# Side-chain swaps in a nanobody modelled against CbpA

## Sequences and site

The target was CbpA, a bacterial DnaJ-class molecular chaperone, represented by this sequence: MELKDYYAIMGVKPTDDLKTIKTAYRRLARKYHPDVSKEPDAEARFKEVAEAWEVLSDEQRRADKC

The starting binder was a 124-residue nanobody: QVQLQESGGGLEQAGDSLRLSCAASGLPSSYHVAGWFRQAPGKEREFVAYIDLVSDLTYYTNSVKGRFTISRDNAKNTVYLQMNSLKPEDTAVYYCARGRSAADPDNEKRYDYWGQGTQVTVSS

In silico complex, binder last:
């Protein structure tokens, strides 16, 4: 069951290419990394961003083959 | 087929340095998280460090911060662990591993591919 909008989590559009989504991942991962971020929700956001990247990078490759 | 091969282990004295290598072959690019784990005799395998090859972010368990450095050479598809100021407590079999997500990087279940391990022994 899909309970999350991974595109919204990453701040990208479903029509964005893999390069754009990868760039968003790099930016968000740096922003919320536990060695860098002072945000109280950084750990939760980091995990959320990592999950979104795992899903979207695989979905993008599958879509490219279709 | 996917192969991870650790190398560089050996016998060292406390205070010395050692560099481990993990060469990957046949590995899909989606496995962008590289981790090092270690297992001392009679203990559970424990997380040491990771690098995310997409974001270039690194993270270290507290006992190795400031002494160990994880790095990579993309041309050789190889990840390294530079171990400085070695202590007898660092004695273990060291394993490299690869996974698809940086979430919970200290959780072994996040890693799908594992090397065979290389022995590091540090004497006082």
């Amino acid at each position: 069951m899909e309970l999350k909008d991974y595109y919204a989590i990453m701040g990208v559009k479903p029509t964005d290419d893999l390069k754009t989504i990868k760039t968003a991942y790099r930016r968000l991962a740096r922003k919320y990394h536990p060695d860098v971020s002072k945000e109280p929700d950084a750990e939760a956001r980091f995990k959320e961003v990592a999950e979104a990247w795992e899903v979207l990078s695989d979905e993008q490759r599958r879509a490219d083959k279709c | 087929q996917v192969q991870l091969q650790e190398s560089g282990g050996g016998l060292e004295q406390a205070g010395d340095s050692l560099r481990l290598s993990c060469a990957a072959s046949g590995l899909p690019s989606s496995y962008h998280v590289a981790g090092w784990f270690r297992q001392a005799p009679g203990k559970e395998r424990e997380f040491v460090a990771y690098i995310d090859l997409v974001s270039d972010l690194t993270y270290y368990t507290n006992s190795v911060k400031g002494r160990f450095t994880i790095s990579r050479d993309n041309a050789k598809n190889t990840v390294y662990l530079q171990m400085n100021s070695l202590k007898p407590e660092d004695t273990a079999v060291y394993y490299c591993a690869r996974g698809r997500s940086a979430a919970d990087p200290d959780n072994e279940k996040r890693y799908d591919y594992w090397g065979q391990g290389t022995q590091v022994t540090v004497s006082s």

Residues were numbered sequentially along each chain, without an antibody numbering scheme. All structures and changes in binding came from computation, not experiment.

The site was largely helical. One stretch of the target, met mainly by the binder's CDR2 loop, presented Lys22, Tyr25, Arg26, Ala29 and Arg30, followed by His33 and Asp35 in a loop. Another, met mainly by CDR3, presented Phe46, Lys47, Ala50, Trp53, Glu54, Asp58 and Arg61. Each variant was made from the running best, initially the starting design, and compared with it.

## CDR3 and CDR2 around the target's Lys47 and Tyr25

The first variant, A103Y, replaced a CDR3 alanine that packed against the target's Lys47. Predicted binding was reduced, and the swap was dropped. The variant could not be placed reliably on the target, but a phenol ring may be too bulky for a spot occupied by a methyl group.

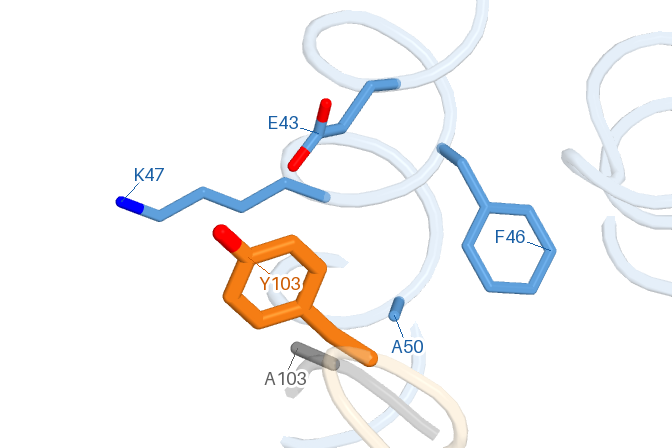
A103Y near the target's Phe46, Lys47 and Ala50, with the old side chain gray, the new one orange and target residues blue. Here and below, any dashes link polar atoms that lie close in one sampled model; some don't hold up in repeat predictions, and the text doesn't count them.

The next variant combined D52T, V54A and D104G. The binder's Asp52 had hydrogen-bonded to and rested against the target's Tyr25. Its Val54 had packed on Lys22 and Tyr25, with a backbone hydrogen bond to Arg26, and its Asp104 had formed a salt bridge with Lys47. The set was predicted to weaken binding greatly and was discarded. No dependable pose emerged. Losing two carboxylates and some nonpolar surface could have harmed both loops, though the effects could not be separated.

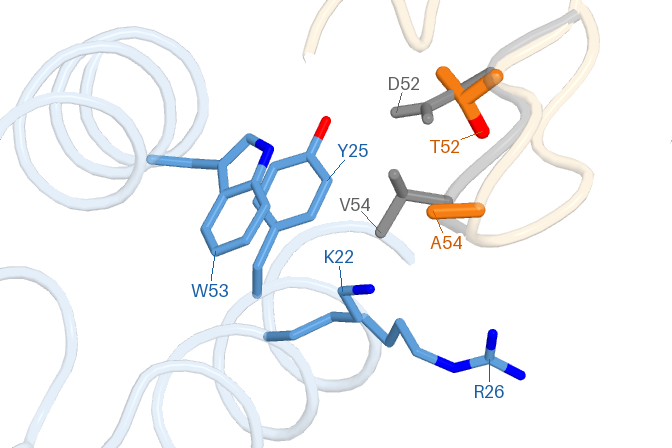
V54A and D52T, overlaid on the earlier pose, with the target's Lys22, Tyr25, Arg26 and Trp53.

D52Y, Y59H and D104G again altered the binder's partners for Tyr25 and Lys47, along with its Tyr59, which lay against the target's His33 and Asp35. Predicted binding fell sharply, and none was kept. The pose was uncertain. Tyrosine might crowd position 52, and glycine cannot form a salt bridge, but neither explanation was tested alone.

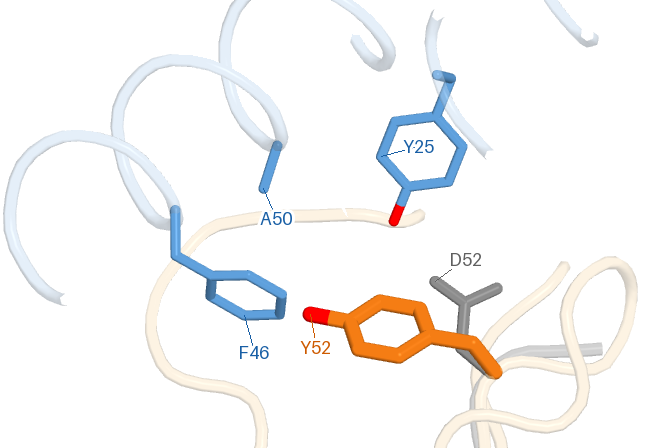
D52Y, overlaid on the earlier pose, with the target's Tyr25, Phe46 and Ala50.

S55G removed the side chain of a CDR2 serine that made a backbone hydrogen bond with the target's Arg30. This single swap was predicted to diminish binding severely and was rejected. No trustworthy complex was obtained. Glycine retains its backbone bonding groups, so the cost may have come from a looser loop or the missing hydroxyl.

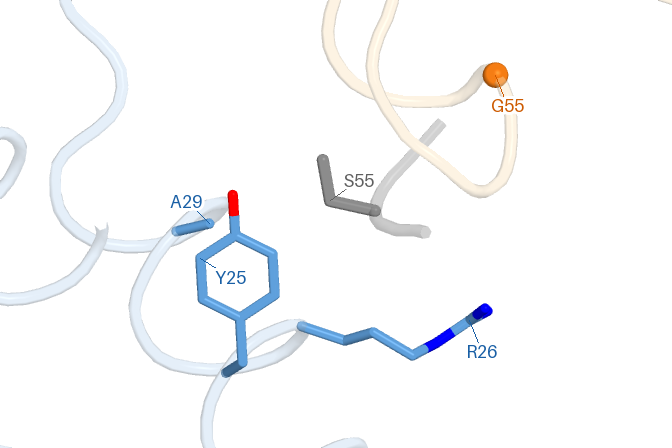
S55G, overlaid on the earlier pose, with the target's Tyr25, Arg26 and Ala29.

Y50F, D52T and S55D all fell in CDR2, where the original residues hydrogen-bonded to the target's His33, Tyr25 and Arg30, respectively. Predicted binding was greatly reduced, so the starting design stood. The binder's position was unresolved. An aspartate near the target's arginines might seem favorable, but any such benefit did not rescue this combination.

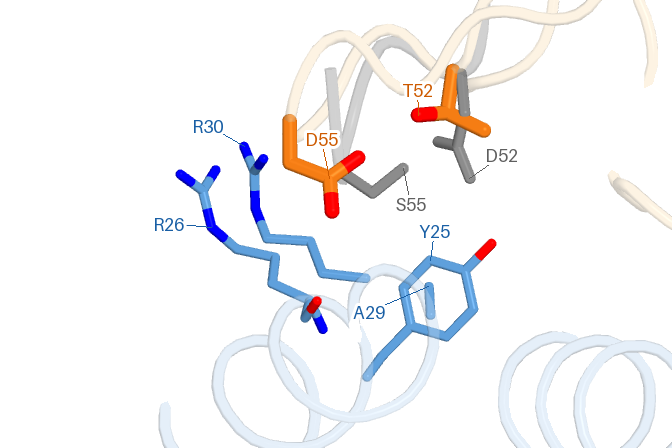
S55D and D52T, overlaid on the earlier pose, with the target's Tyr25, Arg26, Ala29 and Arg30.

Another variant joined Y50F with S101L and A103S. The binder's Tyr50 had bonded to the target's His33, Ser101 had grazed Ala50, Glu51 and Glu54, and Ala103 had packed on Lys47. Together the swaps were predicted to weaken binding substantially, and they were set aside. With no reliable pose, the loss could not be assigned among a deleted hydroxyl, added bulk and added polarity.

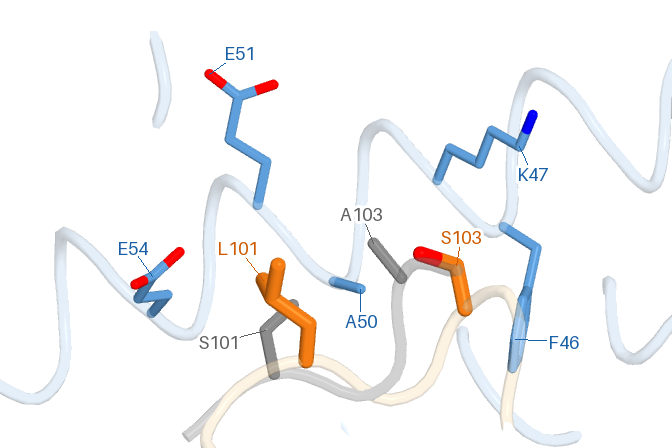
A103S and S101L with the target's Phe46, Lys47, Ala50, Glu51 and Glu54.

## The target's Glu54, Lys22 and His33

R100H replaced the CDR3 arginine that lay along the target's Glu54 and formed a salt bridge with it. Predicted binding dropped steeply, and arginine was retained. The variant found no convincing placement. Histidine is shorter and mostly uncharged at neutral pH, which probably made it a poor partner for the glutamate.

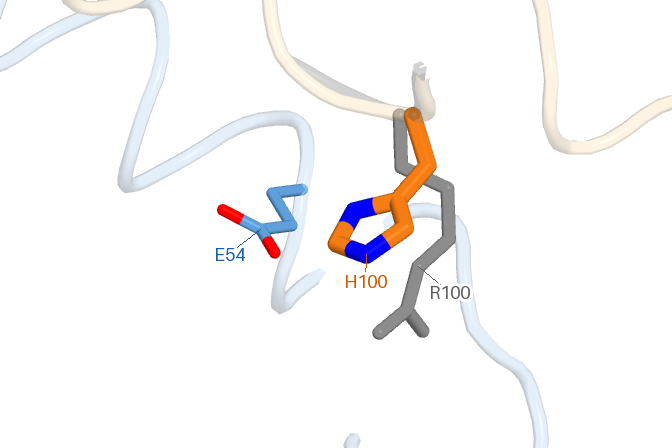
R100H beside the target's Glu54.

V54S changed the binder's valine that packed on the target's Lys22 and Tyr25 and made a backbone hydrogen bond with Arg26. The swap was predicted to diminish binding and was not kept. Although the new contacts were indeterminate, a small polar serine would be expected to cover the tyrosine ring and the lysine's carbon chain less well.

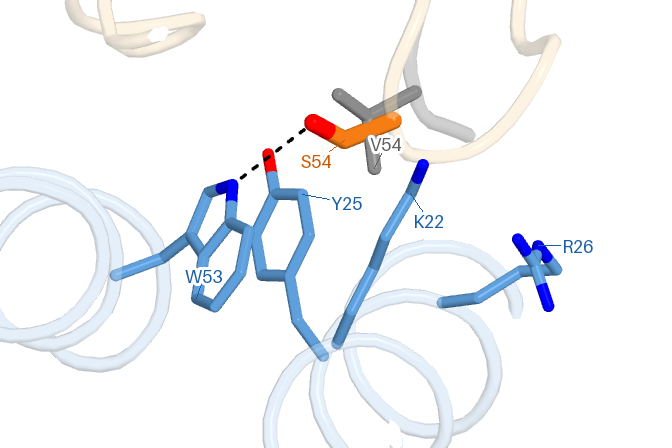
V54S with the target's Lys22, Tyr25, Arg26 and Trp53.

S29D and S30T in CDR1 were combined with Y50N in CDR2. The binder's Ser29 had no persistent target contact, Ser30 brushed the target's Arg61, and Tyr50 hydrogen-bonded to His33. Predicted binding was improved, and this variant became the running best. The binder's Asp29 and Asn50 made no lasting contacts, Thr30 only skimmed the target's Ser57, and Tyr59 stopped packing on Asp35. These contacts did not explain the gain, and no swap could be credited individually. The bond from Tyr50 was evidently dispensable in this setting.

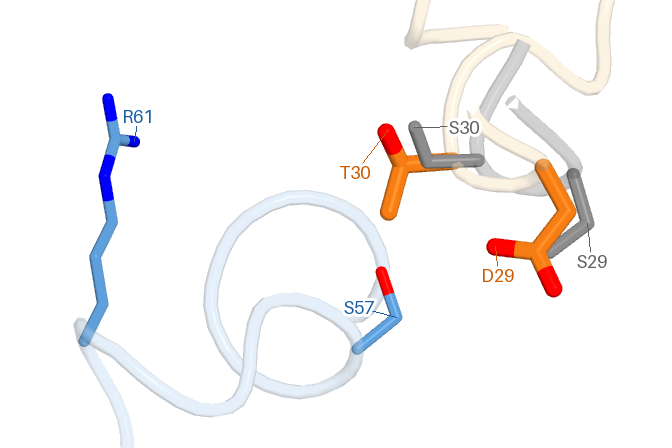
S30T and S29D with the target's Ser57 and Arg61.

## The target's Trp53 and its Tyr25–His33 stretch

H32V replaced a CDR1 histidine that packed on the target's Tyr25 and Trp53 and hydrogen-bonded to the latter. A large reduction in binding was predicted, and histidine stayed. Valine touched Trp53 but lost the hydrogen bond and the Tyr25 contact. Elsewhere, the binder's Val54 gained packing on Arg26, while Arg100 gained a backbone hydrogen bond to Trp53 and a salt bridge with Asp58. These additions apparently could not compensate for a polar ring that engaged both aromatic residues.

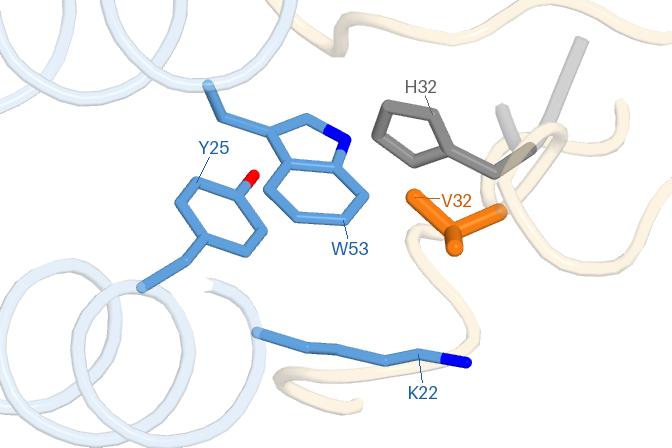
H32V with the target's Lys22, Tyr25 and Trp53.

D52H, S101I and D104K changed the binder's hydrogen-bond partner for the target's Tyr25, its light contact with Ala50 and Glu54, and its salt bridge to Lys47. The trio was predicted to weaken binding drastically and was abandoned. No pose could be trusted. A lysine facing Lys47 would turn attraction into repulsion, although the other swaps may also have contributed.

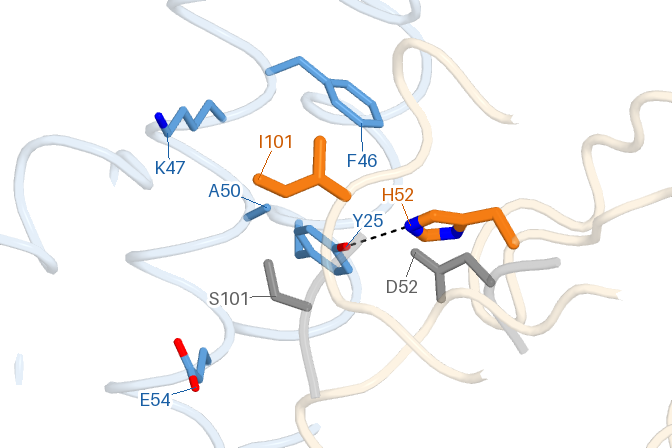
D52H and S101I with the target's Tyr25, Phe46, Lys47, Ala50 and Glu54.

S55T added a methyl group to the CDR2 serine that shared a backbone hydrogen bond with the target's Arg30. It was predicted to boost binding and was carried into the running best. Threonine preserved that bond and packed on the target's Tyr25 and Arg26, while the binder's Val54 also gained packing on Arg26. The methyl probably filled space against the helix, and branching may have steadied the loop, consistent with the opposite result for glycine.

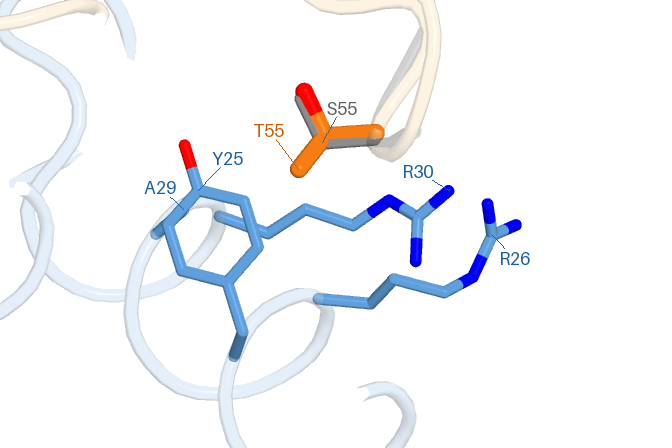
S55T with the target's Tyr25, Arg26, Ala29 and Arg30.

L57S shortened the CDR2 leucine that lay across the target's Ala29, Arg30 and His33. Predicted binding was strongly reduced, and the swap was discarded. The complex was no longer well defined. Leucine had probably supplied nonpolar cover for the end of this helix, which serine was too small and polar to provide.

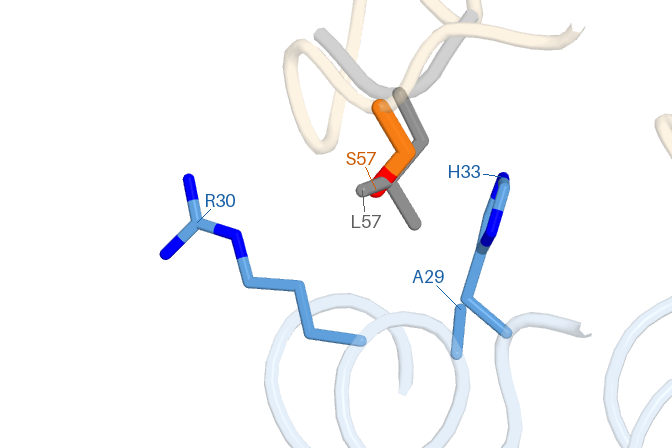
L57S with the target's Ala29, Arg30 and His33.

## CDR3 and the edges of the site

S101L was next tested alone, at a binder serine that only grazed the target's Ala50 and Glu54. It was predicted to weaken binding, so serine remained. Leucine packed on Ala50, Glu51 and Glu54, yet the fuller contact brought no benefit. A hydrophobic group may have shielded the two glutamates from water without offering a polar partner.

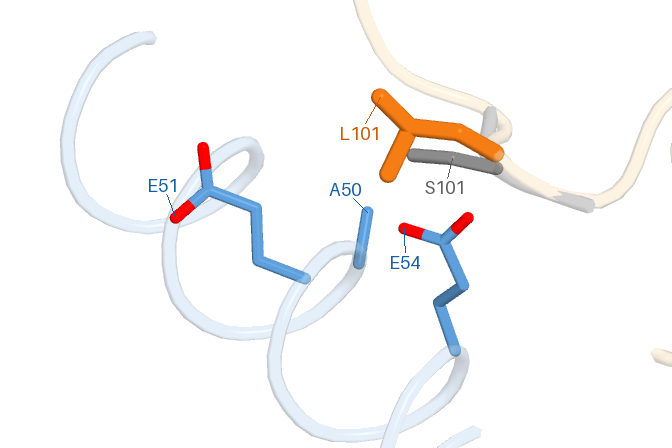
S101L with the target's Ala50, Glu51 and Glu54.

D29S, D106P and E108P replaced three acidic binder residues, none in steady contact with the target. Predicted binding was diminished, and the running best was retained. The new residues also stayed clear of the target, but the salt bridge between the binder's Asp104 and the target's Lys47 disappeared. The prolines may have reshaped CDR3, although the return to serine at position 29 or the loss of negative charge could also have mattered.

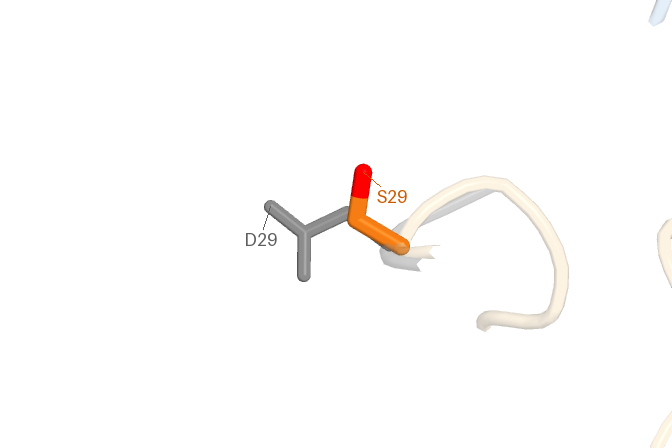
D29S, with no target residue near enough to be drawn.

P28W, T55D and R100I were introduced together. The binder's Pro28 had no stable contact, Thr55 packed on the target's Tyr25 and Arg26 and made the backbone bond to Arg30, and Arg100 paired with Glu54. Predicted binding was much weaker, and the variant was rejected. Its placement was unreliable. Losing threonine's packing and arginine's charge would fit the earlier single swaps, while the tryptophan's effect remained unknown.

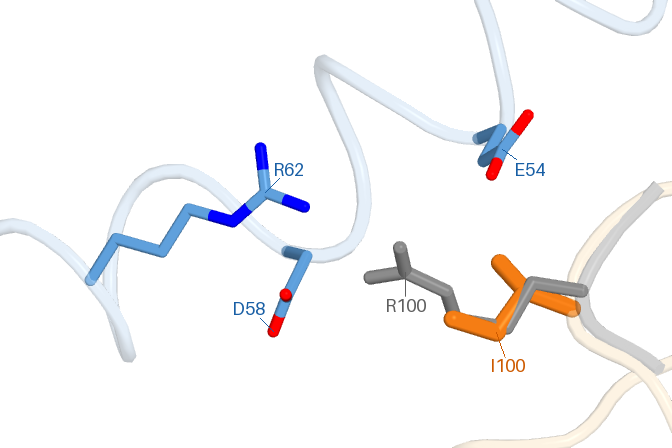
R100I, overlaid on the earlier pose, with the target's Glu54, Asp58 and Arg62.

D104E lengthened the CDR3 aspartate that formed a salt bridge with the target's Lys47. Predicted binding was essentially unchanged, and the swap was not adopted. Glutamate kept the bridge, though the binder's Val54 lost its packing on Arg26. The flexible lysine could apparently reach a carboxylate at either length.

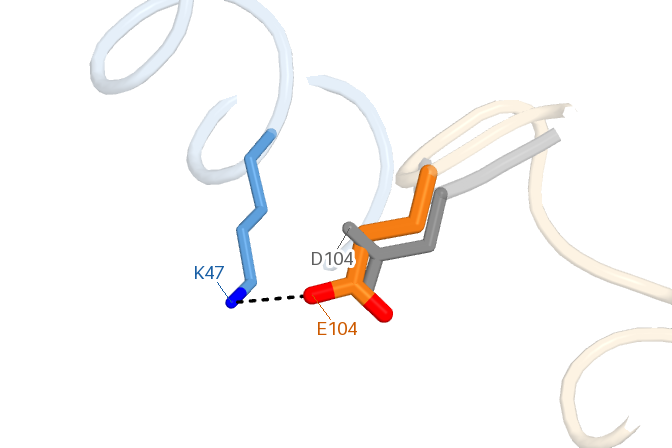
D104E beside the target's Lys47.

T30E, D52L and Y59K formed the next variant. The binder's Thr30 lightly touched the target's Asp58 and Arg61, Asp52 bonded to and packed on Tyr25, and Tyr59 by then had no consistent contact. The combination was predicted to diminish binding greatly and was dropped. It gave no credible pose. Leucine's inability to hydrogen-bond with Tyr25 was a plausible cause, but the two new charges could not be excluded.

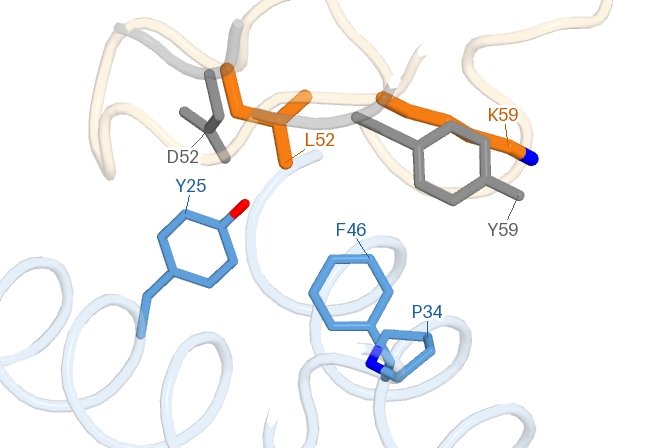
D52L and Y59K with the target's Tyr25, Pro34 and Phe46.

R100K exchanged the binder's arginine, which packed and paired with the target's Glu54, for another long basic residue. Predicted binding stayed about the same, and the running best was kept. Lysine still packed on Glu54, but lacked the salt bridge and lay near the like-charged Arg61 of the target. Set beside the histidine result, this suggested that length and positive charge mattered more than that particular bridge.

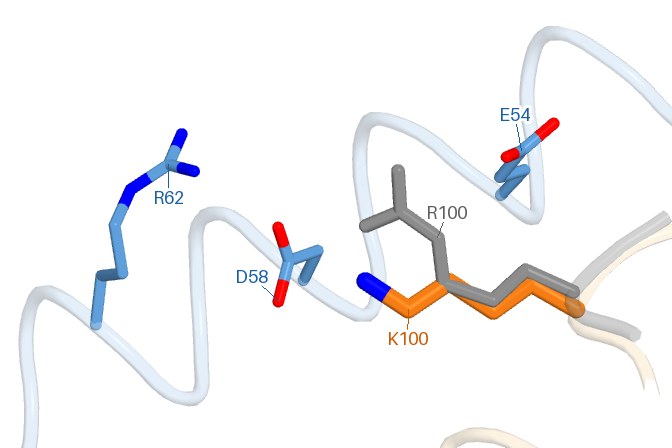
R100K with the target's Glu54, Asp58 and Arg62.

## The resulting interface

The best design overall carried S29D, S30T, Y50N and S55T: QVQLQESGGGLEQAGDSLRLSCAASGLPDTYHVAGWFRQAPGKEREFVANIDLVTDLTYYTNSVKGRFTISRDNAKNTVYLQMNSLKPEDTAVYYCARGRSAADPDNEKRYDYWGQGTQVTVSS

Its predicted binding was greatly improved over the start, although the modelled interface was only moderately certain. That interface also included a backbone hydrogen bond between the binder's Thr58 and the target's His33.

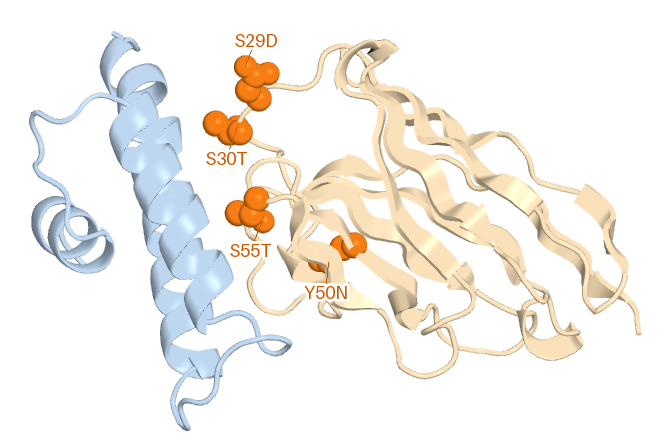
The final complex, with the target pale blue, the binder pale orange and side chains that differ from the start shown as orange spheres.

Around the target's Tyr25 and Trp53, the predictions favored a hydrogen-bonding ring at binder position 32, as histidine provided. Along the helix from Lys22 to Arg30, they favored close packing by nonpolar valine at 54, small branched threonine at 55 and leucine at 57. Aspartate at 52 appeared worth keeping for its bond to Tyr25, since every variant lacking it fared much worse, although all carried other swaps.

In CDR3, the predictions favored a long basic residue at 100, facing the target's Glu54, and small residues at 101 and 103. Either aspartate or glutamate served at 104, opposite Lys47, while Ala102 packed on Phe46 and was never varied. The predictions argued against trimming the CDR2 packing residues, adding hydrophobic bulk beside the target's glutamates and, less certainly, placing prolines in CDR3 or removing the negative charge that faced Lys47.